# Refining a minibinder against a four-helix bundle copper-binding protein

The target is a four-helix bundle copper-binding protein from Moraxellaceae.

Target sequence: MMTNLSDCAKACIECSTACTTCAYTCLKEDVQMMRQCIQNCLECSELCKLCAAFDQHQSALRPDLCALCASACERCYVECSQHQHEHCQICTQACQQCAQACRKMAA

Starting binder sequence: QSVEYKMYVGFKRFVKRAKEEFKDDKEAQEYFNALESYLDKYSGKLDDAFMRALFALSKAFLKFALKKLIKRKLKQ

In silico complex, binder last:
């Protein structure tokens, strides 16, 4: 059990996974219609992955890191929430939870 | 305030804080100064092209800063 992971890092990992799944599932849909969702999900997934890794160093930069991650997750779920696909709704929820956890850490 | 604006401002602050954190690292200072200069050329429009660049820069920045944090820890 990883007892040192912050709520922000845990949420970032879960958000990264959900965004990766969403992006690759969207590639099986109408790619032109889902282009923005695919791009935003891939960007958010990679950034969240790095944020989770960075957070484990518990540097003085942690509040700024979490603020960046929260903003990125928020942009992603604003896009994903516009789509009815189940994977988009799951990604929306994961990104909302991640943004909330990271804002709490940044506060 | 828009989500895009929050990300832009938050990232600029993050770079400024990193400059303070790594003030004795000349390589880091050069990189962060260049990044800050690019971000300061922003003309007030957060269009899709700029946001794509901002995400790419955020990713590159995090990788660079993480490498510097690891190197600092390995010296201790």
């Amino acid at each position: 059990m990883m007892t040192n992971l912050s709520d922000c890092a845990k949420a970032c990992i879960e958000c990264s996974t959900a965004c990766t799944t969403c992006a690759y599932t969207c590639l099986k849909e109408d790619v032109q219609m889902m282009r923005q969702c695919i791009q935003n999900c891939l960007e958010c997934s990679e950034l969240c992955k790095l944020c989770a890794a960075f957070d484990q160093h518990q540097s003085a930069l942690r509040p700024d890191l979490c603020a960046l991650c929260a903003s990125a997750c928020e942009r992603c779920y604003v896009e994903c929430s516009q789509h009815q696909h189940e994977h988009c709704q799951i990604c929306t929820q994961a990104c909302q939870q991640c943004a909330q956890a990271c804002r709490k850490m940044a506060a | 305030q828009s989500v895009e604006y929050k990300m832009y401002v938050g990232f600029k602050r993050f770079v400024k804080r990193a400059k303070e954190e790594f003030k004795d690292d000349k390589e880091a200072q050069e990189y962060f100064n260049a990044l800050e200069s690019y971000l300061d050329k922003y003309s007030g429009k957060l269009d899709d092209a700029f946001m794509r660049a901002l995400f790419a820069l955020s990713k590159a920045f995090l990788k660079f800063a993480l490498k510097k944090l690891i190197k600092r820890k390995l010296k201790q």

All structures and binding outcomes here are computed, not measured.

## 1. F55I/L69F

What is the expected binding outcome of F55I/L69F?

Result: Probably greatly diminished binding. In the starting binder, our template, F55 on helix 3 rests against target E43, L47, A72 and R75, while L69 meets target F54, H57 and S59. The variant cannot be placed reliably on the target, and neither replacement can be blamed individually.

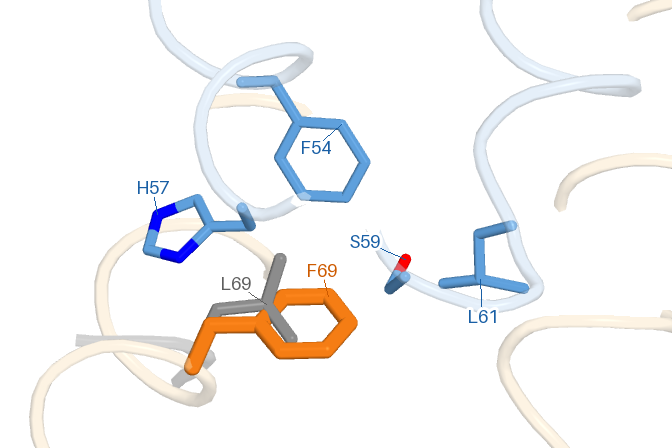
L69F near target F54, H57 and S59, with the old side chain gray, the new one orange and target residues blue. Dashes in these pictures mark polar contacts in a single prediction; the text follows the consensus of the predictions, so the two can differ.

## 2. M51F

How does M51F alter the way the binder recognises the target?

Result: Predicted recognition worsens sharply. M51 on helix 3 lies against target R75, which phenylalanine only grazes. Binder E4 also stops packing against that arginine, and binder R52 loses its hydrogen bond to target Q39. A rigid ring may fit here less easily than flexible methionine.

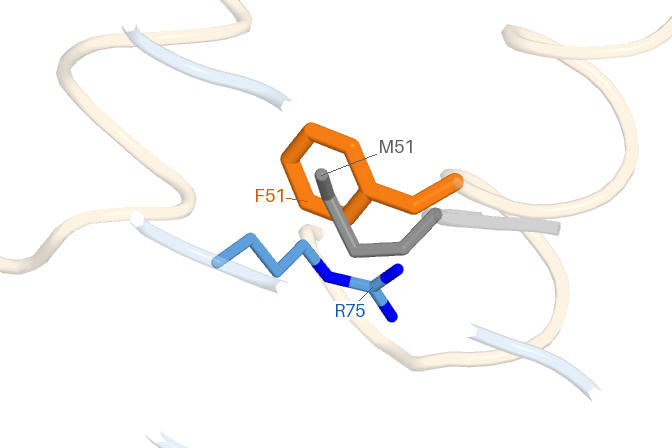
M51F beside target R75.

## 3. L69E

Is the binder worse than the template after L69E?

Result: No, it is predicted to bind better, and becomes the template. Glutamate keeps leucine's contact with target F54 and H57 while adding hydrogen bonds to target H57 and S59. Binder K73 also bonds to that histidine's backbone. Satisfying these polar groups probably outweighs some packing lost elsewhere.

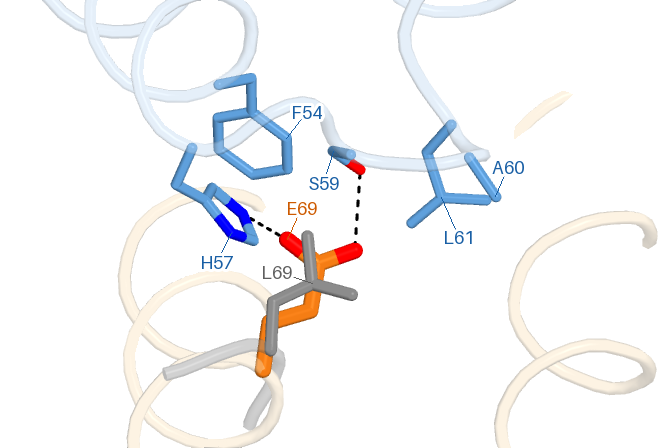
L69E among target F54, H57 and S59.

## 4. R52H

After R52H, how well does the binder bind?

Result: Probably far less well than before. R52 on helix 3 forms a salt bridge with target E43 and hydrogen bonds with target Q39 and N40. Histidine hydrogen-bonds to Q39 and E43 but loses N40 and the bridge, suggesting that arginine's reach and charge matter.

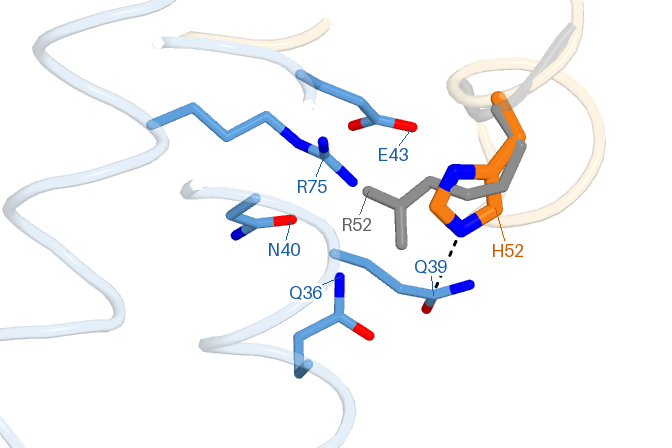
R52H facing target Q39, N40 and E43.

## 5. F22L

What is F22L expected to do to binding?

Result: Probably diminish it. F22 on helix 1 only brushes target L61, and leucine makes no lasting contact. Binder F14 and A65 lose their packing against target L68 and F54, respectively, so the ring may help indirectly by positioning the binder's helices.

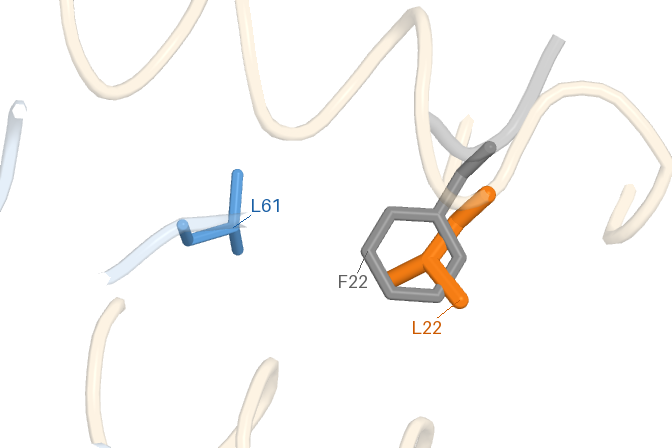
F22L near target L61.

## 6. E69H

How does E69H change recognition of the target?

Result: Modelled recognition becomes much worse. Histidine retains the packing against target F54 and the hydrogen bond to target S59, but loses glutamate's hold on target H57. A carboxylate seems better suited to linking H57 and S59.

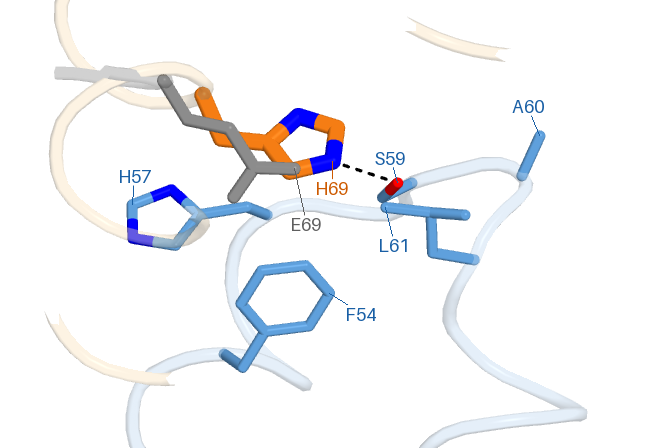
E69H beside target F54, H57 and S59.

## 7. F55I

Does F55I alone make a worse binder than the template?

Result: Yes, predicted binding is weaker. F55 spans target E43 and A72, whereas isoleucine reaches only E43, probably because it is shorter. Binder D48 also loses its salt bridge to target R75. This replacement may account for part of variant 1's loss, although the template differs.

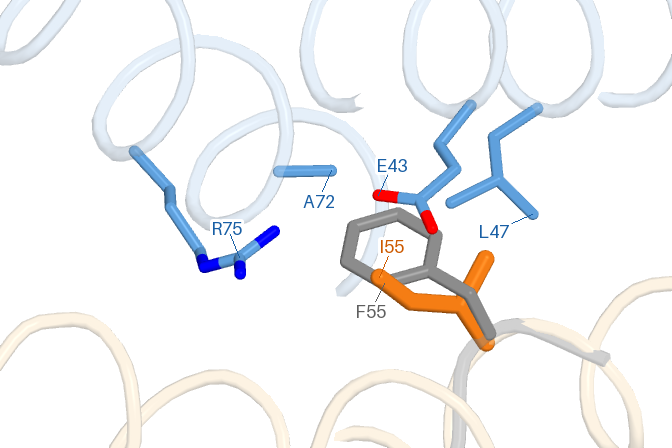
F55I with target E43, L47, A72 and R75.

## 8. E21L

With E21L, how well does the binder hold the target?

Result: Probably much less well. E21 on helix 1 leans on target L61, and leucine touches target A60 as well. Packing elsewhere is both gained and lost, so the contacts do not readily explain so large a drop.

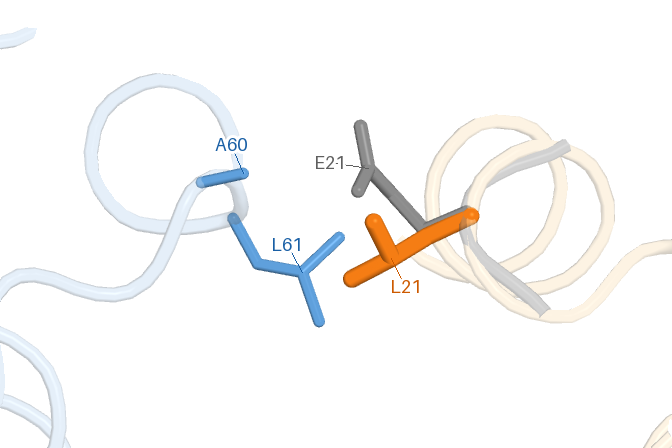
E21L next to target A60 and L61.

## 9. K59Y

What binding outcome is expected from K59Y?

Result: Probably much weaker binding. K59 on helix 3 lies against target E46. Tyrosine adds a hydrogen bond there and reaches target L50, but binder V3, F14 and D48 lose interactions with target S71, L68 and R75, respectively. The bulky ring may gain locally while disturbing the wider fit.

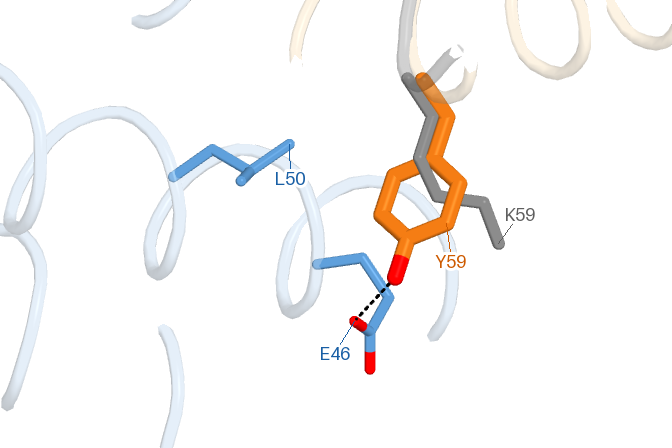
K59Y beside target E46 and L50.

## 10. V3I

How does V3I affect the binder's recognition of the target?

Result: Predicted recognition improves, and V3I joins the template. Both side chains sit on helix 1 against target S71, E74 and R75, but isoleucine's extra carbon may fill the space better. Binder M7 takes over from F14 against target L68, while binder K6 loses its salt bridge to target E74.

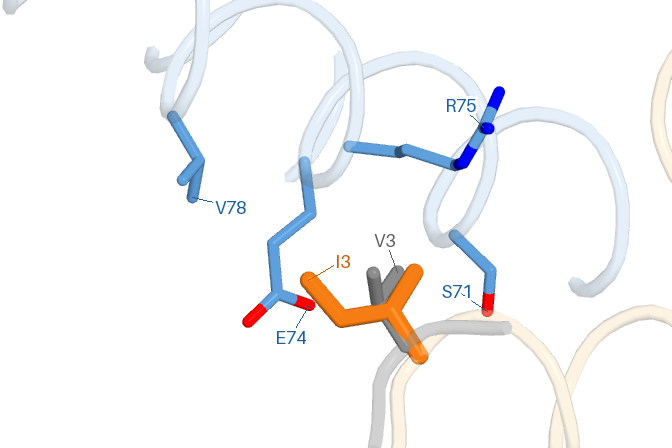
V3I among target S71, E74 and R75.

## 11. D48E

Is the D48E variant a worse binder than the template?

Result: Yes, it is expected to bind less well. D48 on helix 3 forms a salt bridge with target R75. Glutamate has the same charge but only skims target Q36 and Q39, so its extra length apparently misplaces the carboxylate.

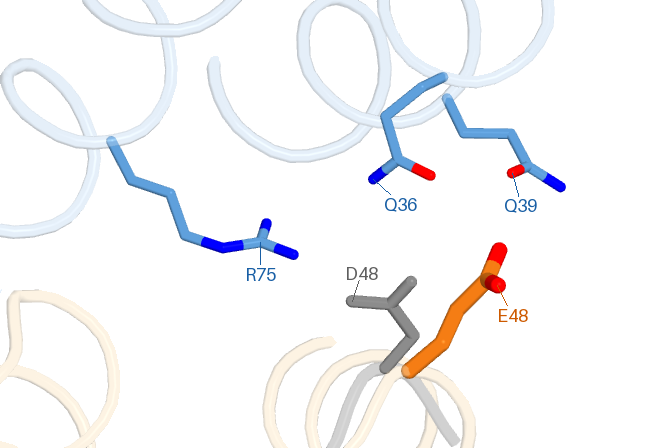
D48E with target Q36, Q39 and R75.

## 12. F55L

After F55L, how well does the binder bind?

Result: Probably far less well. Like isoleucine, leucine keeps contact with target E43 but loses target A72. Being hydrophobic seems insufficient here without the reach of phenylalanine's flat ring.

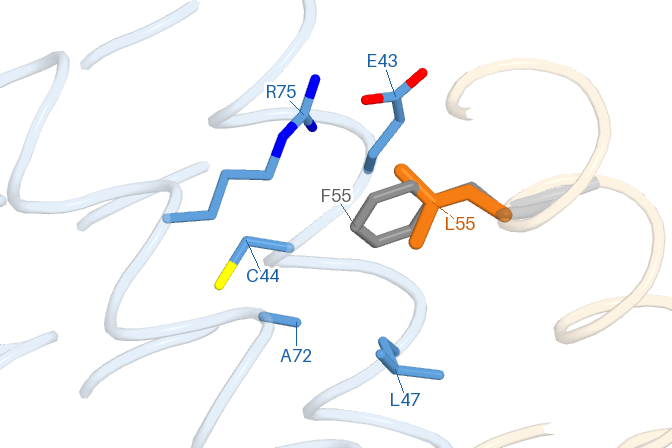
F55L near target E43, L47 and A72.

## 13. E69N

What is the expected effect of E69N on binding?

Result: Probably a large loss. Shorter, neutral asparagine scarcely reaches target H57 and makes neither of glutamate's hydrogen bonds, to target H57 and S59. Binder L66 and I70 settle against that histidine, apparently without compensating. Polarity alone does not seem enough.

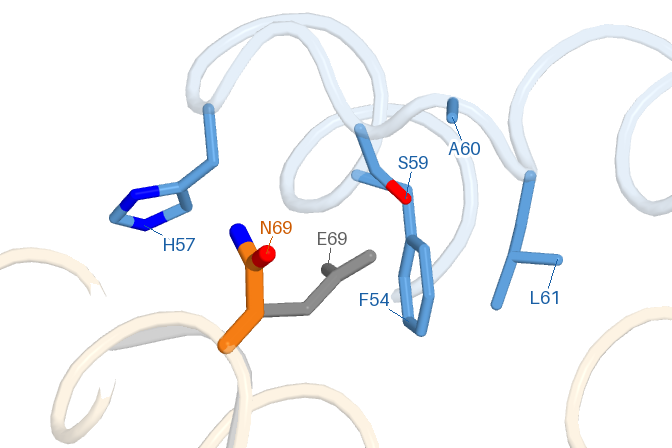
E69N beside target F54, H57 and S59.

## 14. F14L/G44H

How does F14L/G44H alter recognition?

Result: Computed recognition improves, and both replacements enter the template. On helix 1, L14 keeps phenylalanine's contacts with target D64 and L65 but releases target L61, which binder R17 and A18 now touch. The smaller side chain may let the helix resettle. Binder loop position 44 has no stable target contact before or after, but neither replacement is tested alone, so the credit cannot be assigned.

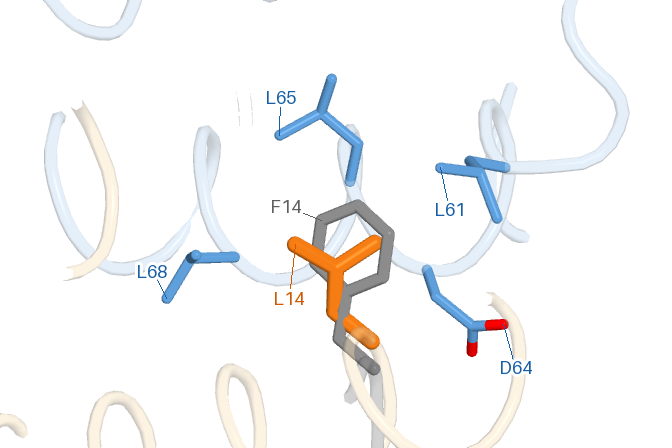
F14L among target L61, D64, L65 and L68.

## 15. K6R

Does K6R leave the binder worse than the template?

Result: No, predicted binding is about the same, and the template keeps K6. Arginine on helix 1 adds a salt bridge to target E74 but, like lysine, sits near positively charged target R103. That repulsion, or the cost of shedding water, may limit the benefit.

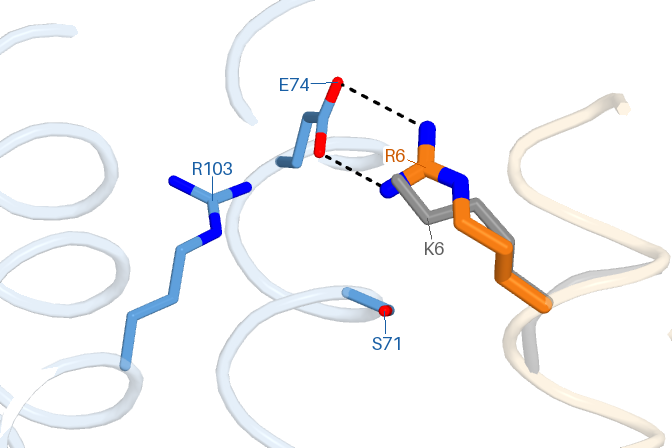
K6R near target E74 and R103.

## 16. R17Y/L62W

How well does the binder bind after R17Y/L62W?

Result: Probably far less well. In the template, R17 forms a salt bridge with target D64, and L62 on helix 3 nestles among target L50, F54 and L65. No dependable bound arrangement emerges for the variant. Lost charge, crowding by tryptophan, or both could be responsible.

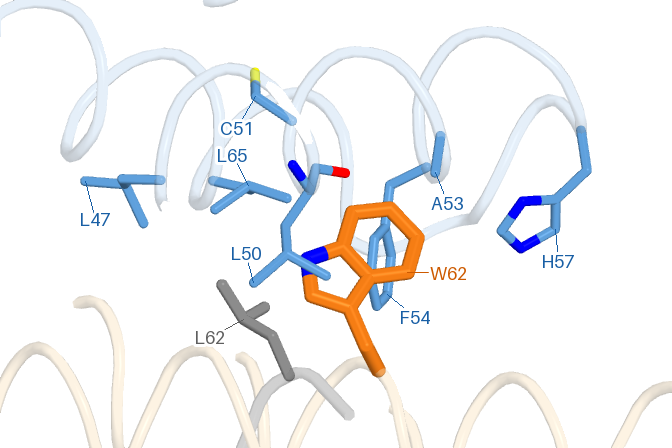
L62W, laid onto the template's pose, among target L50, F54 and L65.

## 17. K59V/K73T

What is the expected binding outcome of K59V/K73T?

Result: Probably unchanged binding, so the template stands. Valine rests against target E46 and L50, which K59 hardly reaches in this template. Further along helix 3, threonine loses K73's hydrogen bond to the backbone of target H57. Gains and losses may cancel.

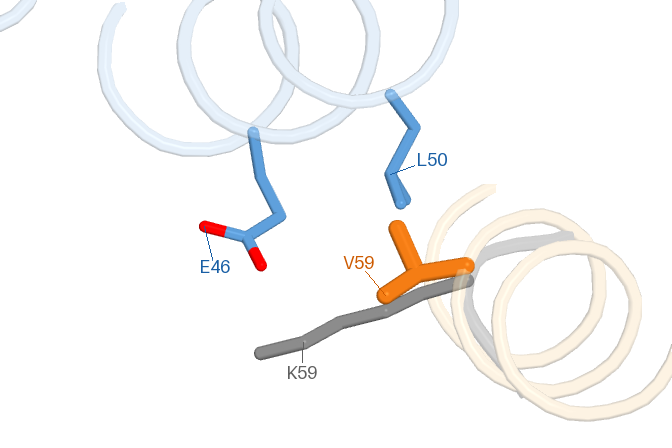
K59V beside target E46 and L50.

## 18. E4N

How does E4N change the way the binder recognises the target?

Result: Predicted recognition is essentially unchanged, and the template keeps E4. On helix 1, glutamate's packing and salt bridge with target R75 give way to a hydrogen bond from asparagine. A neutral polar partner may suffice here.

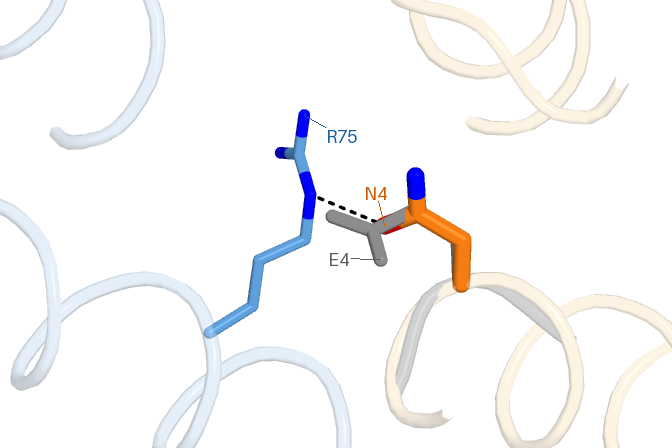
E4N next to target R75.

## The resulting design

The best design carries V3I/F14L/G44H/L69E and is predicted to bind far better than the starting binder.

Final sequence: QSIEYKMYVGFKRLVKRAKEEFKDDKEAQEYFNALESYLDKYSHKLDDAFMRALFALSKAFLKFALKKEIKRKLKQ

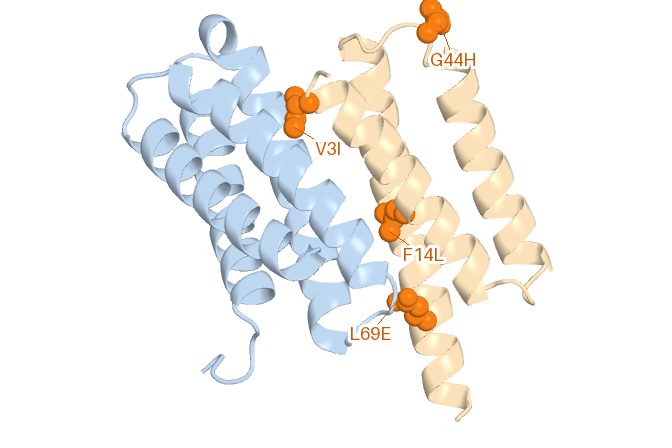
The final complex, with the target pale blue, the binder pale orange and side chains that differ from the start as orange spheres.

## What this target wants from a binder

The predictions favor closely fitted hydrophobic side chains along binder helices 1 and 3. These include isoleucine at 3 against target S71, E74 and R75, flexible methionine at 51 against target R75, and phenylalanine at 55 reaching target A72. Leucines at 14 and 62 also appear suitable, though the evidence comes only from paired replacements.

Around this packing, they favor charged side chains of particular lengths: aspartate at 48, arginine at 52 for target E43, and glutamate at 69 for target H57 and S59. Binder positions 4 and 6 tolerate the similar polar residues tried.

They disfavor aromatic rings at binder positions 51 and 59, smaller aliphatic side chains at 55, histidine at 52 or 69, asparagine at 69, and leucine at 21 or 22. An added local contact is no guarantee of better predicted binding, so each replacement is best judged across the whole interface.